# An antibody Fv against a TfoX N-terminal domain protein from Rhodobacterales

The target is the TfoX N-terminal domain-containing protein from Rhodobacterales, and the binder is an antibody Fv.

Target sequence: MRTQADIRAILERLAEAEPDLTVKGKKTPYLAVNGNMFAFIDPEAALCLRFAEADRAALAAQFGVGPVMQYGAVMRGYVALPSAVISDDARLTELFARCVDRARALKPKPTER

Starting binder, heavy chain (H:) and light chain (L:), each numbered sequentially: VH: EVQLVQSGPELKKPGASVKVSCKASGYKLKRYATNWVRQAPGQGLEWMGWILASLGKPTYADDFKGRFVFSLDTSVSTAYLQISSLKAEDTAVYYCERYSFFDNWGQGTLVTVSS VL: DIQVTQSPSSLSASVGDRVTITCITSTDGLYYTNWYQQKPGKVPKLLISGASYLQPGVPSRFSGSGSGTDFTLTISSLQPEDVATYYCLQTGNNFSTFGQGTKVEIK

Computed backbone of the complex, before any changes:
């Protein structure tokens, strides 16, 4: 069974293949682009990626997974990747690329002034 | 639009080599795995393995370790299959495929190995 | 490597018949089952991914089911345009294996 540290190492390798991505956070490792979070690792070591809703729905159906929850809240747009995906480098890399492309297309979030 | 366009048919003698190309458009080749699949005449599909730029070296099915070499040239968005020391039983159609939840196949390349 | 046994190797049925094709793998866990259709002279076409997810544009008479080591493709009402060879693919853990194929014909 993979630990959160194991999944963090995987996310760091995925991020190295993309410009300007660095895994942040201690308790909840995550990635963001222009203030928009698109990946995080939950306390049970699940890698959660954020997609456009059509992709999210298709992937959740294919994986047979329900909504992503973090601290009792529904994490909109996220899919928790099952072990079968984490174990398959081609599948994992494809899904990461899709969520990165979506995230880079979003408008930057304004920060508090 | 995603497209994979393969090089044309090849007629080779046993012992020769062949290099099949697979030009990808509509996506970044370096971000998606490219599968190779073989189909001998009248036979079923055989998965040969895959290659992904970010992973250093290709993965091959057991029957395809040795004489079969996958490579990429991402600057021209092209994947390659090279087969050395060709044998008559290598006669087949060779497909490239974008390894994806959303399927895309090249049109296939017939390689004929004949004395 | 995964071993995949697809059955039957061929079948002949009438238009409107329910057709079932089975795929049994030597191992379970970390794998997805995809189903492909290949018409004569054509490239293969993905019909179903992840055992049961119907690809966009594929007619609803096609469905997939199964879990563990046993997977099934069903055509609820066979049509003339469904004459093809069907392949299952077990994919995961960086490896894939096709079944040997099932040739479907109309009586």

The structures and binding effects described here are plausible, but all are computed predictions and none has been measured.

## The central contacts of both chains

The first variant made two changes to the binder, H:Y32D and L:N34T. The predicted outcome for binding was a steep decline. H:Tyr32 had packed on target Glu94, while L:Asn34 had no lasting contact with the target. The model could not place the variant reliably, so its new contacts are unknown. Asp beside Glu94 would set two negative charges close together, a likely but unproven part of the problem.

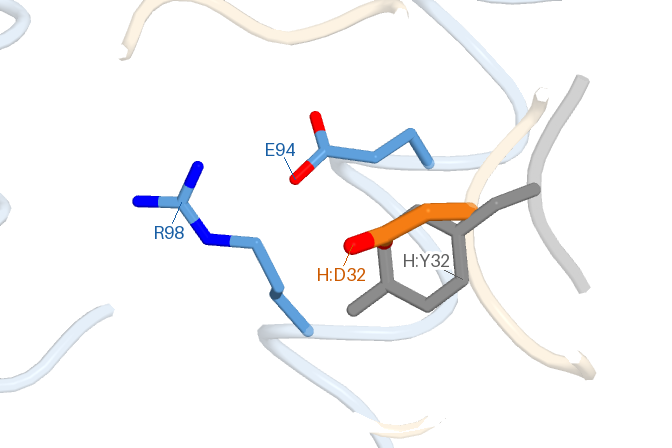
Close-up of H:Y32D with target Glu94 and Arg98; the old side chain is gray, the new one orange and the target's residues blue. In every panel, a dashed line is a polar contact in that particular model; some don't hold up in repeat predictions, and the text doesn't count them.

L:N93Y and L:N94Y, when placed together in the reference, shifted predicted binding very unfavorably. L:Asn93 had only grazed target Ser87 and Asp88. L:Asn94 did more: its side chain hydrogen-bonded to both the backbone and the side chain of Asp89 and packed against that residue. No dependable pose came back. Two bulky rings may have fitted poorly where small polar side chains had been, but the pair cannot be separated.

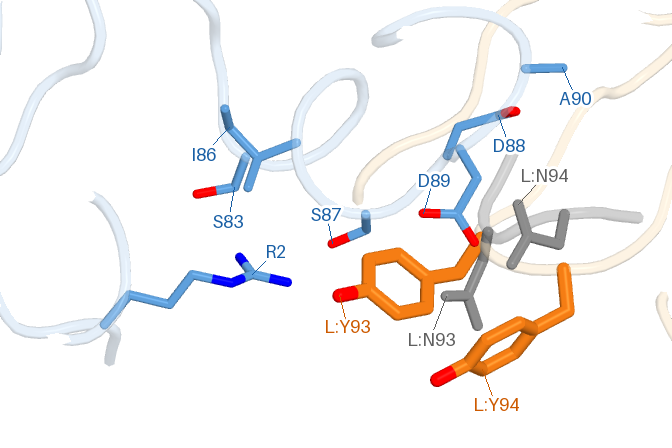
L:N93Y and L:N94Y laid onto the reference's pose, near target Ser87, Asp88 and Asp89.

Scoring of H:R98F with L:G50P placed the variant far below the reference in predicted binding. H:Arg98 had sat near target Arg98, a pairing of like charges, and L:Gly50 had lightly touched Gln62. Removing the binder's charge might have been expected to ease repulsion, yet the modelled complex was too uncertain to read. Rigid proline in place of flexible glycine may have disturbed the light-chain loop.

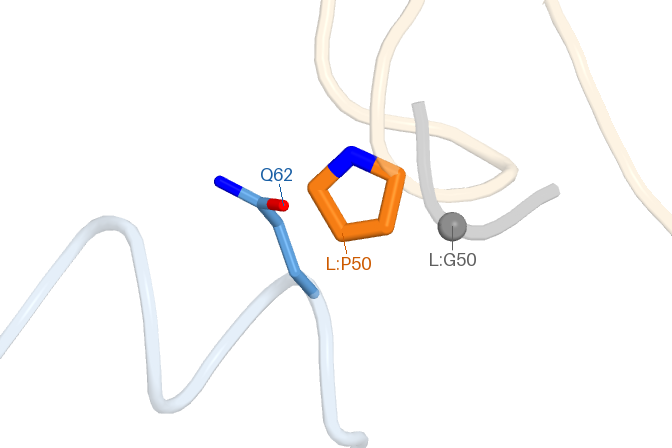
L:G50P laid onto the reference's pose, beside target Gln62.

With H:S100T and L:Y32N in place, predicted binding was weaker than for the reference. H:Ser100 lost its hydrogen bond to target Glu94, and Thr100 found no stable partner. L:Tyr32 had packed on Phe63, Ala84 and Val85; Asn32 instead hydrogen-bonded to Gln62. Nearby, L:Tyr31 gained packing on Val85 and a hydrogen bond to Asp88, but L:Leu30 left Ala84 and the backbone hydrogen bond from H:Phe101 to Glu94 disappeared. Asn probably covers this nonpolar patch less well than Tyr, though either change could have contributed.

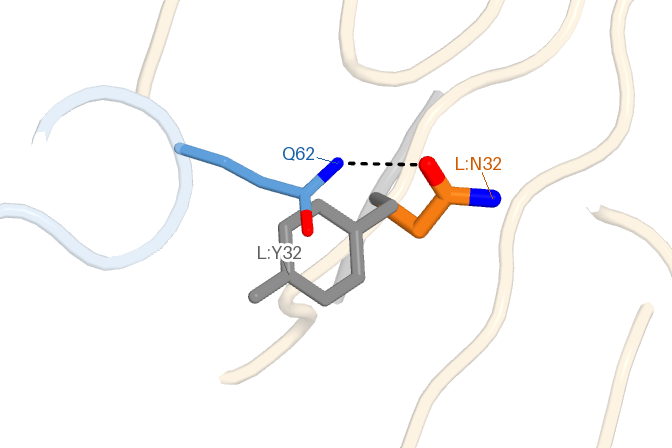
L:Y32N beside target Gln62, with the old binder laid onto the new pose.

A single change was then made to the binder: L:N93F. The predicted outcome was a decline. Asn93 had made only slight contact with target Ser87 and Asp88, whereas Phe93 packed on Ala84 and Ser87. The variant therefore gained local contact yet lost predicted strength, and the contacts do not explain why.

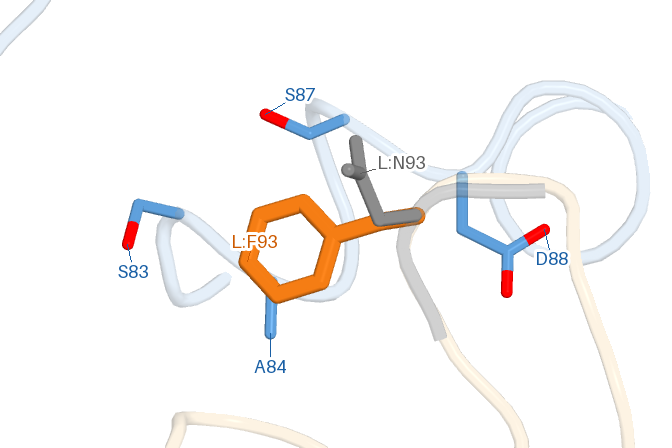
L:N93F among target Ser83, Ala84, Ser87 and Asp88.

L:T91I, placed alone in the reference, shifted predicted binding sharply for the worse. Thr91 had lightly touched target Asp88 and Arg91. The pose was too uncertain to show what Ile91 did. Ile lacks Thr's hydroxyl, and a purely nonpolar side chain is probably a poor match for two charged neighbors.

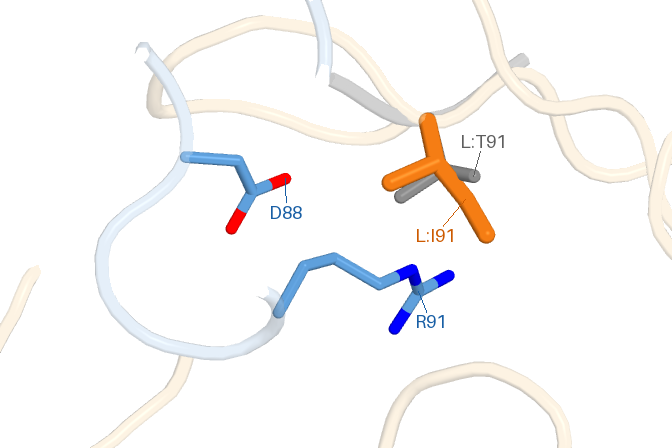
L:T91I laid onto the reference's pose, near target Asp88 and Arg91.

Scoring of H:R98Q with L:N93Y put the variant far below the reference in predicted binding. Gln98 removed the positive charge near target Arg98, while Tyr93 replaced a small side chain at the edge of Ser87 and Asp88. Again there was no trustworthy arrangement to inspect. Any relief from removing like charges was evidently not enough for the pair, and neither change can be blamed alone.

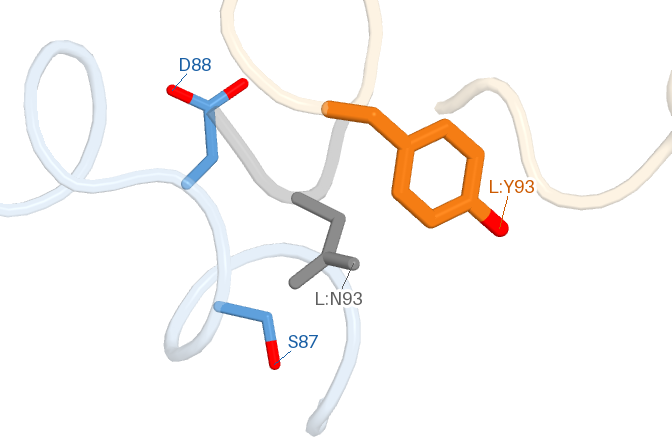
L:N93Y near target Ser87 and Asp88.

With H:W50V, H:S100R and L:Y32M in place, predicted binding was far weaker than for the reference. H:Trp50 had packed on target Asp89 and Ala90, H:Ser100 had hydrogen-bonded to Glu94, and L:Tyr32 had covered Phe63, Ala84 and Val85. The model settled on no clear replacement for these contacts. Losing two broad aromatic side chains at once is a plausible cause, but the three changes were never separated.

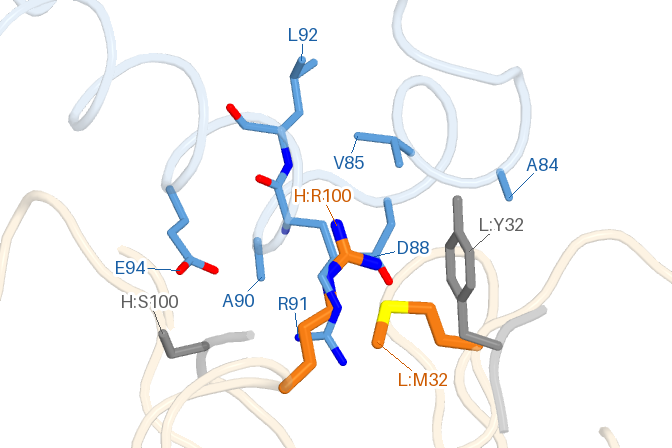
H:S100R and L:Y32M laid onto the reference's pose, with target Ala84, Val85, Arg91 and Glu94 among the residues drawn.

## The heavy-chain H1 and H2 loops

Two changes were made in these loops: H:K30I and H:S54V. The predicted outcome for binding was an improvement. Lys30 had no steady contact, but Ile30 packed on target Ala17. Ser54 had just reached Thr93, while Val54 packed on Arg13 and Leu14. H:Leu52 also gained packing on Asp89, and L:Leu30 moved from Ala84 to Phe63 and Pro82. Nonpolar side chains probably suit Ala17 and Leu14 better, though the two contributions remain unseparated. Both changes were carried into the new reference.

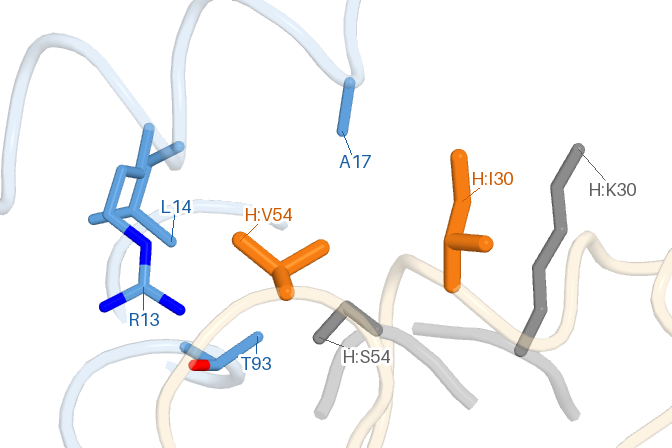
H:K30I and H:S54V with target Arg13, Leu14, Ala17 and Thr93.

H:L55Y with L:N94S, when placed in this reference, shifted predicted binding strongly against the variant. H:Leu55 had packed on target Leu14 and Asp89. L:Asn94 had packed on Asp89 and used its side chain to hydrogen-bond to the backbone of Ser87 and Asp89. No reliable pose showed what replaced them. Shorter Ser94 may have struggled to keep those contacts, but Tyr55 could equally have been at fault.

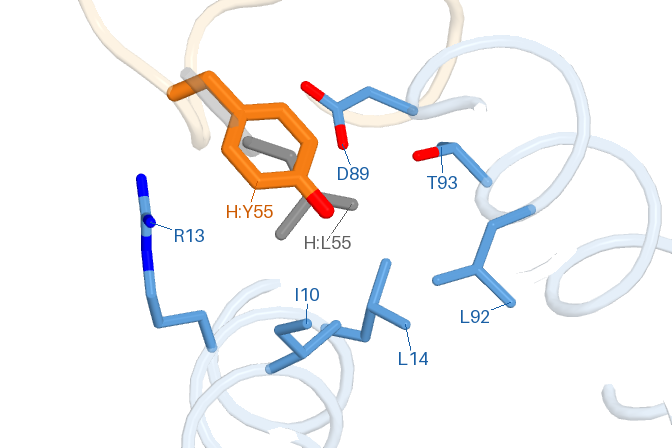
H:L55Y laid onto the reference's pose, near target Ile10, Arg13, Leu14 and Asp89.

## The heavy-chain H3 loop

Scoring of H:Y99N alone placed it far below the reference in predicted binding. Tyr99 had packed on target Ala90, Arg91 and Glu94; Asn99 only skimmed the same three. The whole pose shifted, and H:Ile30, H:Leu52 and H:Val54 lost packing on Ala17, Asp89 and Leu14, respectively. New packing by H:Phe101 on Leu95 and H:Phe102 on Arg98 did not compensate. The broad aromatic ring of Tyr99 probably helps hold the binder in place.

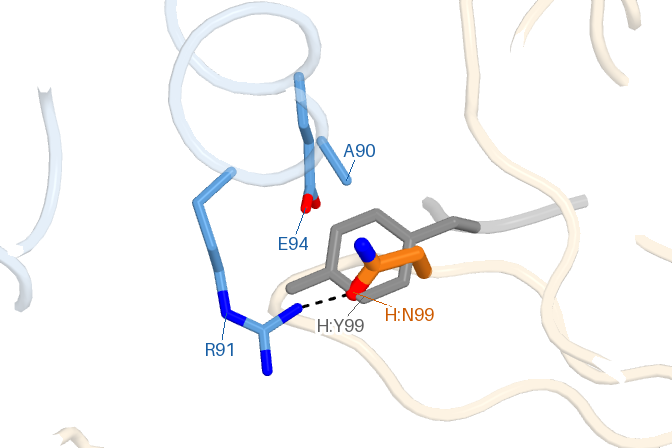
H:Y99N against target Ala90, Arg91 and Glu94.

With H:F101S in place, predicted binding was about the same as for the reference. Phe101 had packed on target Arg98 and made a backbone hydrogen bond to Glu94, whereas Ser101 hardly met Glu94. Elsewhere, H:Leu55 gained a backbone hydrogen bond to Arg13 and L:Tyr53 packed on Ala58. These gains may have offset the loss. The reference kept Phe101.

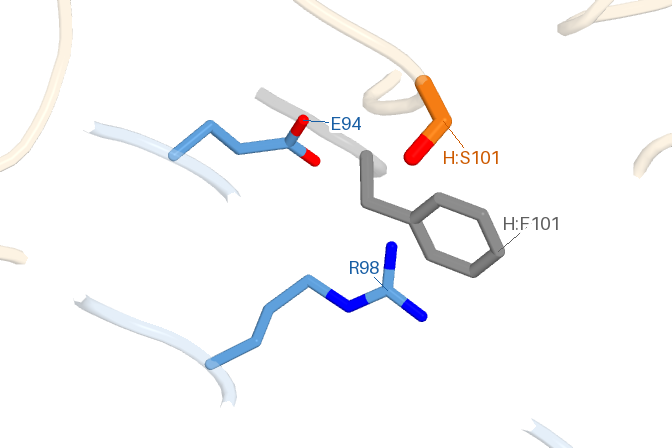
H:F101S near target Glu94 and Arg98.

Three changes were made together: H:L55E, H:S100Y and H:F101Q. The predicted outcome was a severe decline. Leu55 had packed on target Leu14 and Asp89, Ser100 had lightly touched Glu94, and Phe101 had packed on Arg98 and bonded to Glu94 through its backbone. The new side chains could not be placed with confidence. Glu55 would bring negative charge toward Asp89, a likely handicap, but the trio hides each change's share.

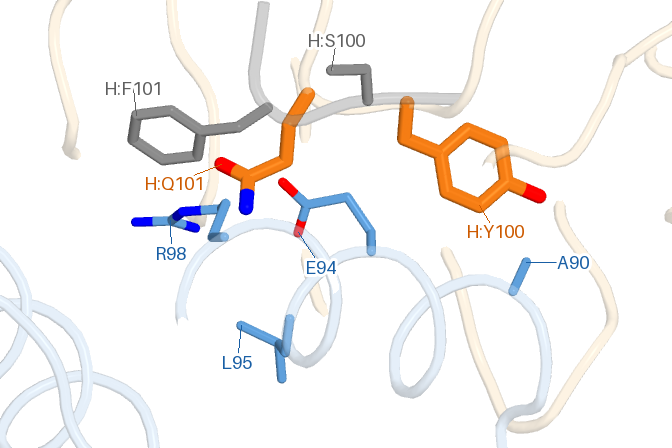
H:S100Y and H:F101Q laid onto the reference's pose, near target Ala90, Glu94, Leu95 and Arg98.

## The edges of the heavy-chain surface

H:I30K, H:T34I and L:G92L, when placed in the reference, left predicted binding where it was. Lys30 gave up Ile30's packing on target Ala17 and merely brushed it. H:34 had no steady contact before or after, while L:92 moved from a light touch on Asp88 to one on Ala84. H:Val54 lost Leu14, but H:Trp50 gained packing on Asp89. Gains and losses may have balanced, so Ile30's own value stayed uncertain. None of the three changes was kept.

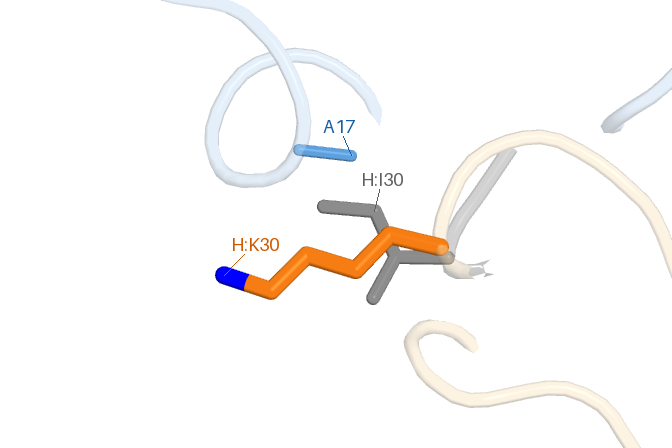
H:I30K beside target Ala17.

Scoring of H:K28R alone placed it above the reference in predicted binding. Lys28 had no steady contact, but Arg28 hydrogen-bonded through its side chain to the backbone of target Ala17 and formed a salt bridge with Glu18. Both residues are positively charged; Arg probably helped because its larger head group can form more hydrogen bonds. K28R joined K30I and S54V in the new reference.

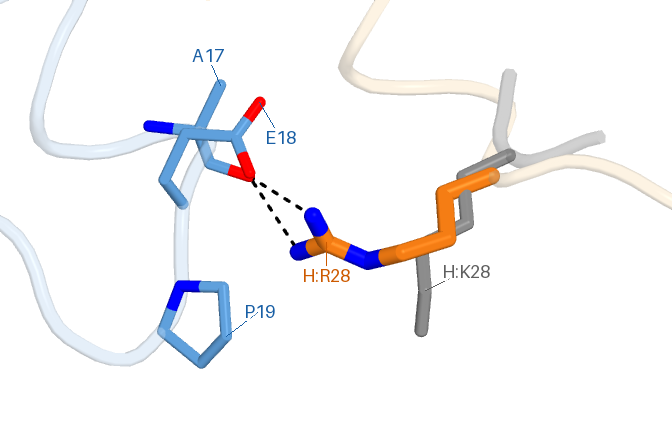
H:K28R near target Ala17, Glu18 and Pro19.

With H:L52F in place, predicted binding was far weaker than for the reference. Leu52 had packed on target Asp89 and Thr93; Phe52 kept Asp89 but exchanged Thr93 for Ala90. H:Ala33 lost its packing on Ala90, H:Arg31 lost Ala97, and H:Phe101 lost its backbone hydrogen bond to Glu94. The larger ring probably crowded its neighbors.

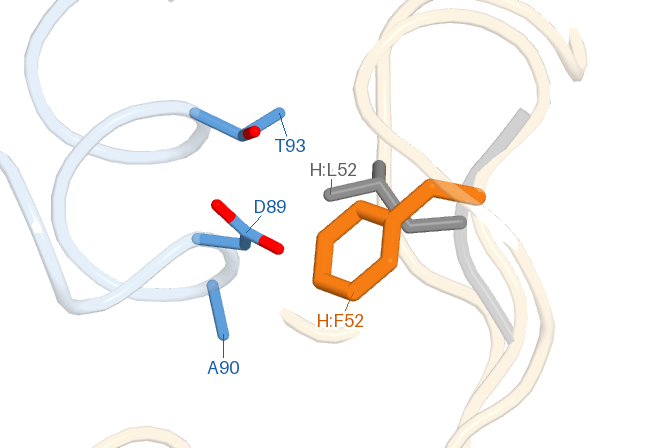
H:L52F with target Asp89, Ala90 and Thr93.

Two changes were made across the chains: H:S100Y and L:L30D. The predicted outcome was a large decline. Tyr100 gained hydrogen bonds to target Gln62 and Arg91 and packed on Arg91 and Glu94. L:Leu30 had packed on Pro82, whereas Asp30 packed on Ala84. L:Asn94 lost hydrogen bonds to the backbone of Ser87 and, from its own backbone, to Asp88. A charged Asp probably suits this nonpolar edge poorly, but Tyr100 may also have contributed despite its added contacts.

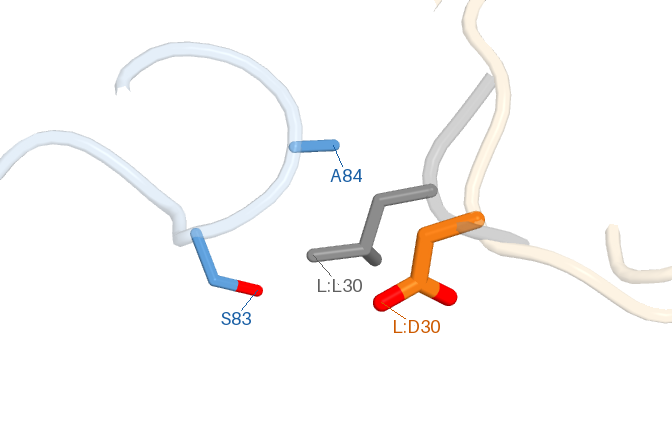
L:L30D near target Ser83 and Ala84, with the old binder laid onto the new pose.

H:L55F, H:P58T and H:F101S, when placed together in the reference, favorably shifted predicted binding. Leu55 had packed on target Leu14, Asp89 and Thr93; Phe55 packed on Ile10, Arg13, Leu14 and Asp89. Residue 58 had no steady contact either way. Ser101 hydrogen-bonded to Glu94, and H:Lys57 gained a salt bridge with Asp89. Phe's larger nonpolar surface probably helped it reach Ile10, though the gain belongs to the trio. All three changes were kept.

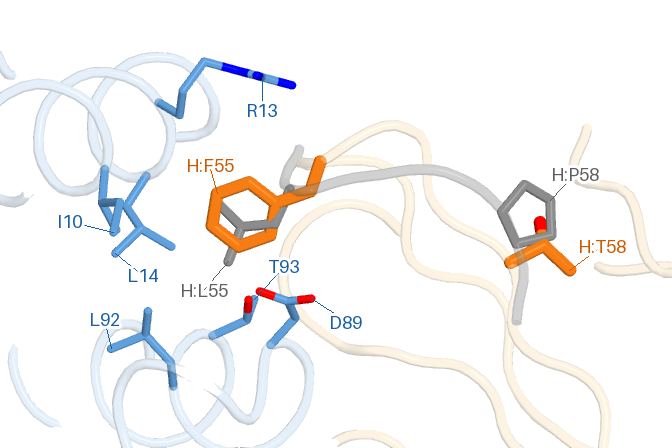
H:L55F and H:P58T, with target Ile10, Arg13, Leu14 and Asp89 among the residues drawn.

That variant was the best design overall, with predicted binding far stronger than the starting binder's. It carries H:K28R, H:K30I, H:S54V, H:L55F, H:P58T and H:F101S.

Best design: VH: EVQLVQSGPELKKPGASVKVSCKASGYRLIRYATNWVRQAPGQGLEWMGWILAVFGKTTYADDFKGRFVFSLDTSVSTAYLQISSLKAEDTAVYYCERYSSFDNWGQGTLVTVSS VL: DIQVTQSPSSLSASVGDRVTITCITSTDGLYYTNWYQQKPGKVPKLLISGASYLQPGVPSRFSGSGSGTDFTLTISSLQPEDVATYYCLQTGNNFSTFGQGTKVEIK

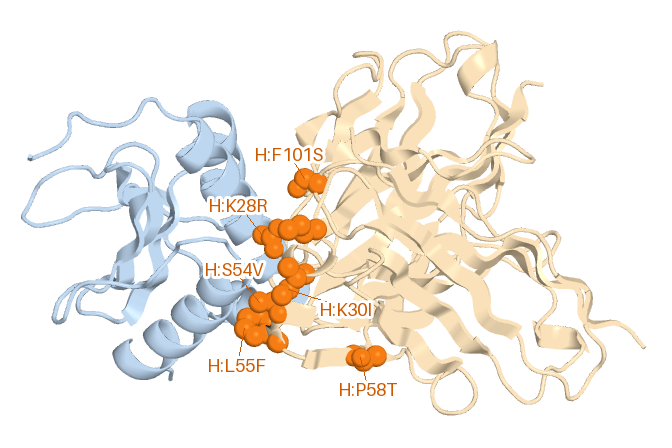
The whole final complex, with the target pale blue, the binder pale orange and the side chains that differ from the start shown as orange spheres.

## What this target wants from a binder

The predictions favor a heavy chain that covers the target's nonpolar patches and answers its charges. Around Ile10, Leu14 and Ala17, nonpolar side chains at H:54 and H:55 look useful, although both came with other changes. H:Ile30 is less certain, since a variant returning it to Lys held level. Arg at H:28 has firmer support because it was tested alone.

H:Tyr99 should stay aromatic, and H:Leu52 should not grow into Phe; each was tested singly with a large predicted loss. H:Arg31 faces Glu18 and Asp101, and H:Lys57 faces Asp89, so positive charge fits there. H:101 tolerates Ser. At H:100, no replacement accompanied a gain, but each was tested with other changes.

On the light chain, the predictions favor keeping Thr91 and avoiding Phe at 93. Asn94 hydrogen-bonds to Asp89, and Leu30 packs on Phe63, Pro82 and Ala84. Both are sensible to keep, as is Tyr32, though their replacements were never tested alone. Added negative charge near Asp89 or Glu94 is best avoided, an inference from grouped changes.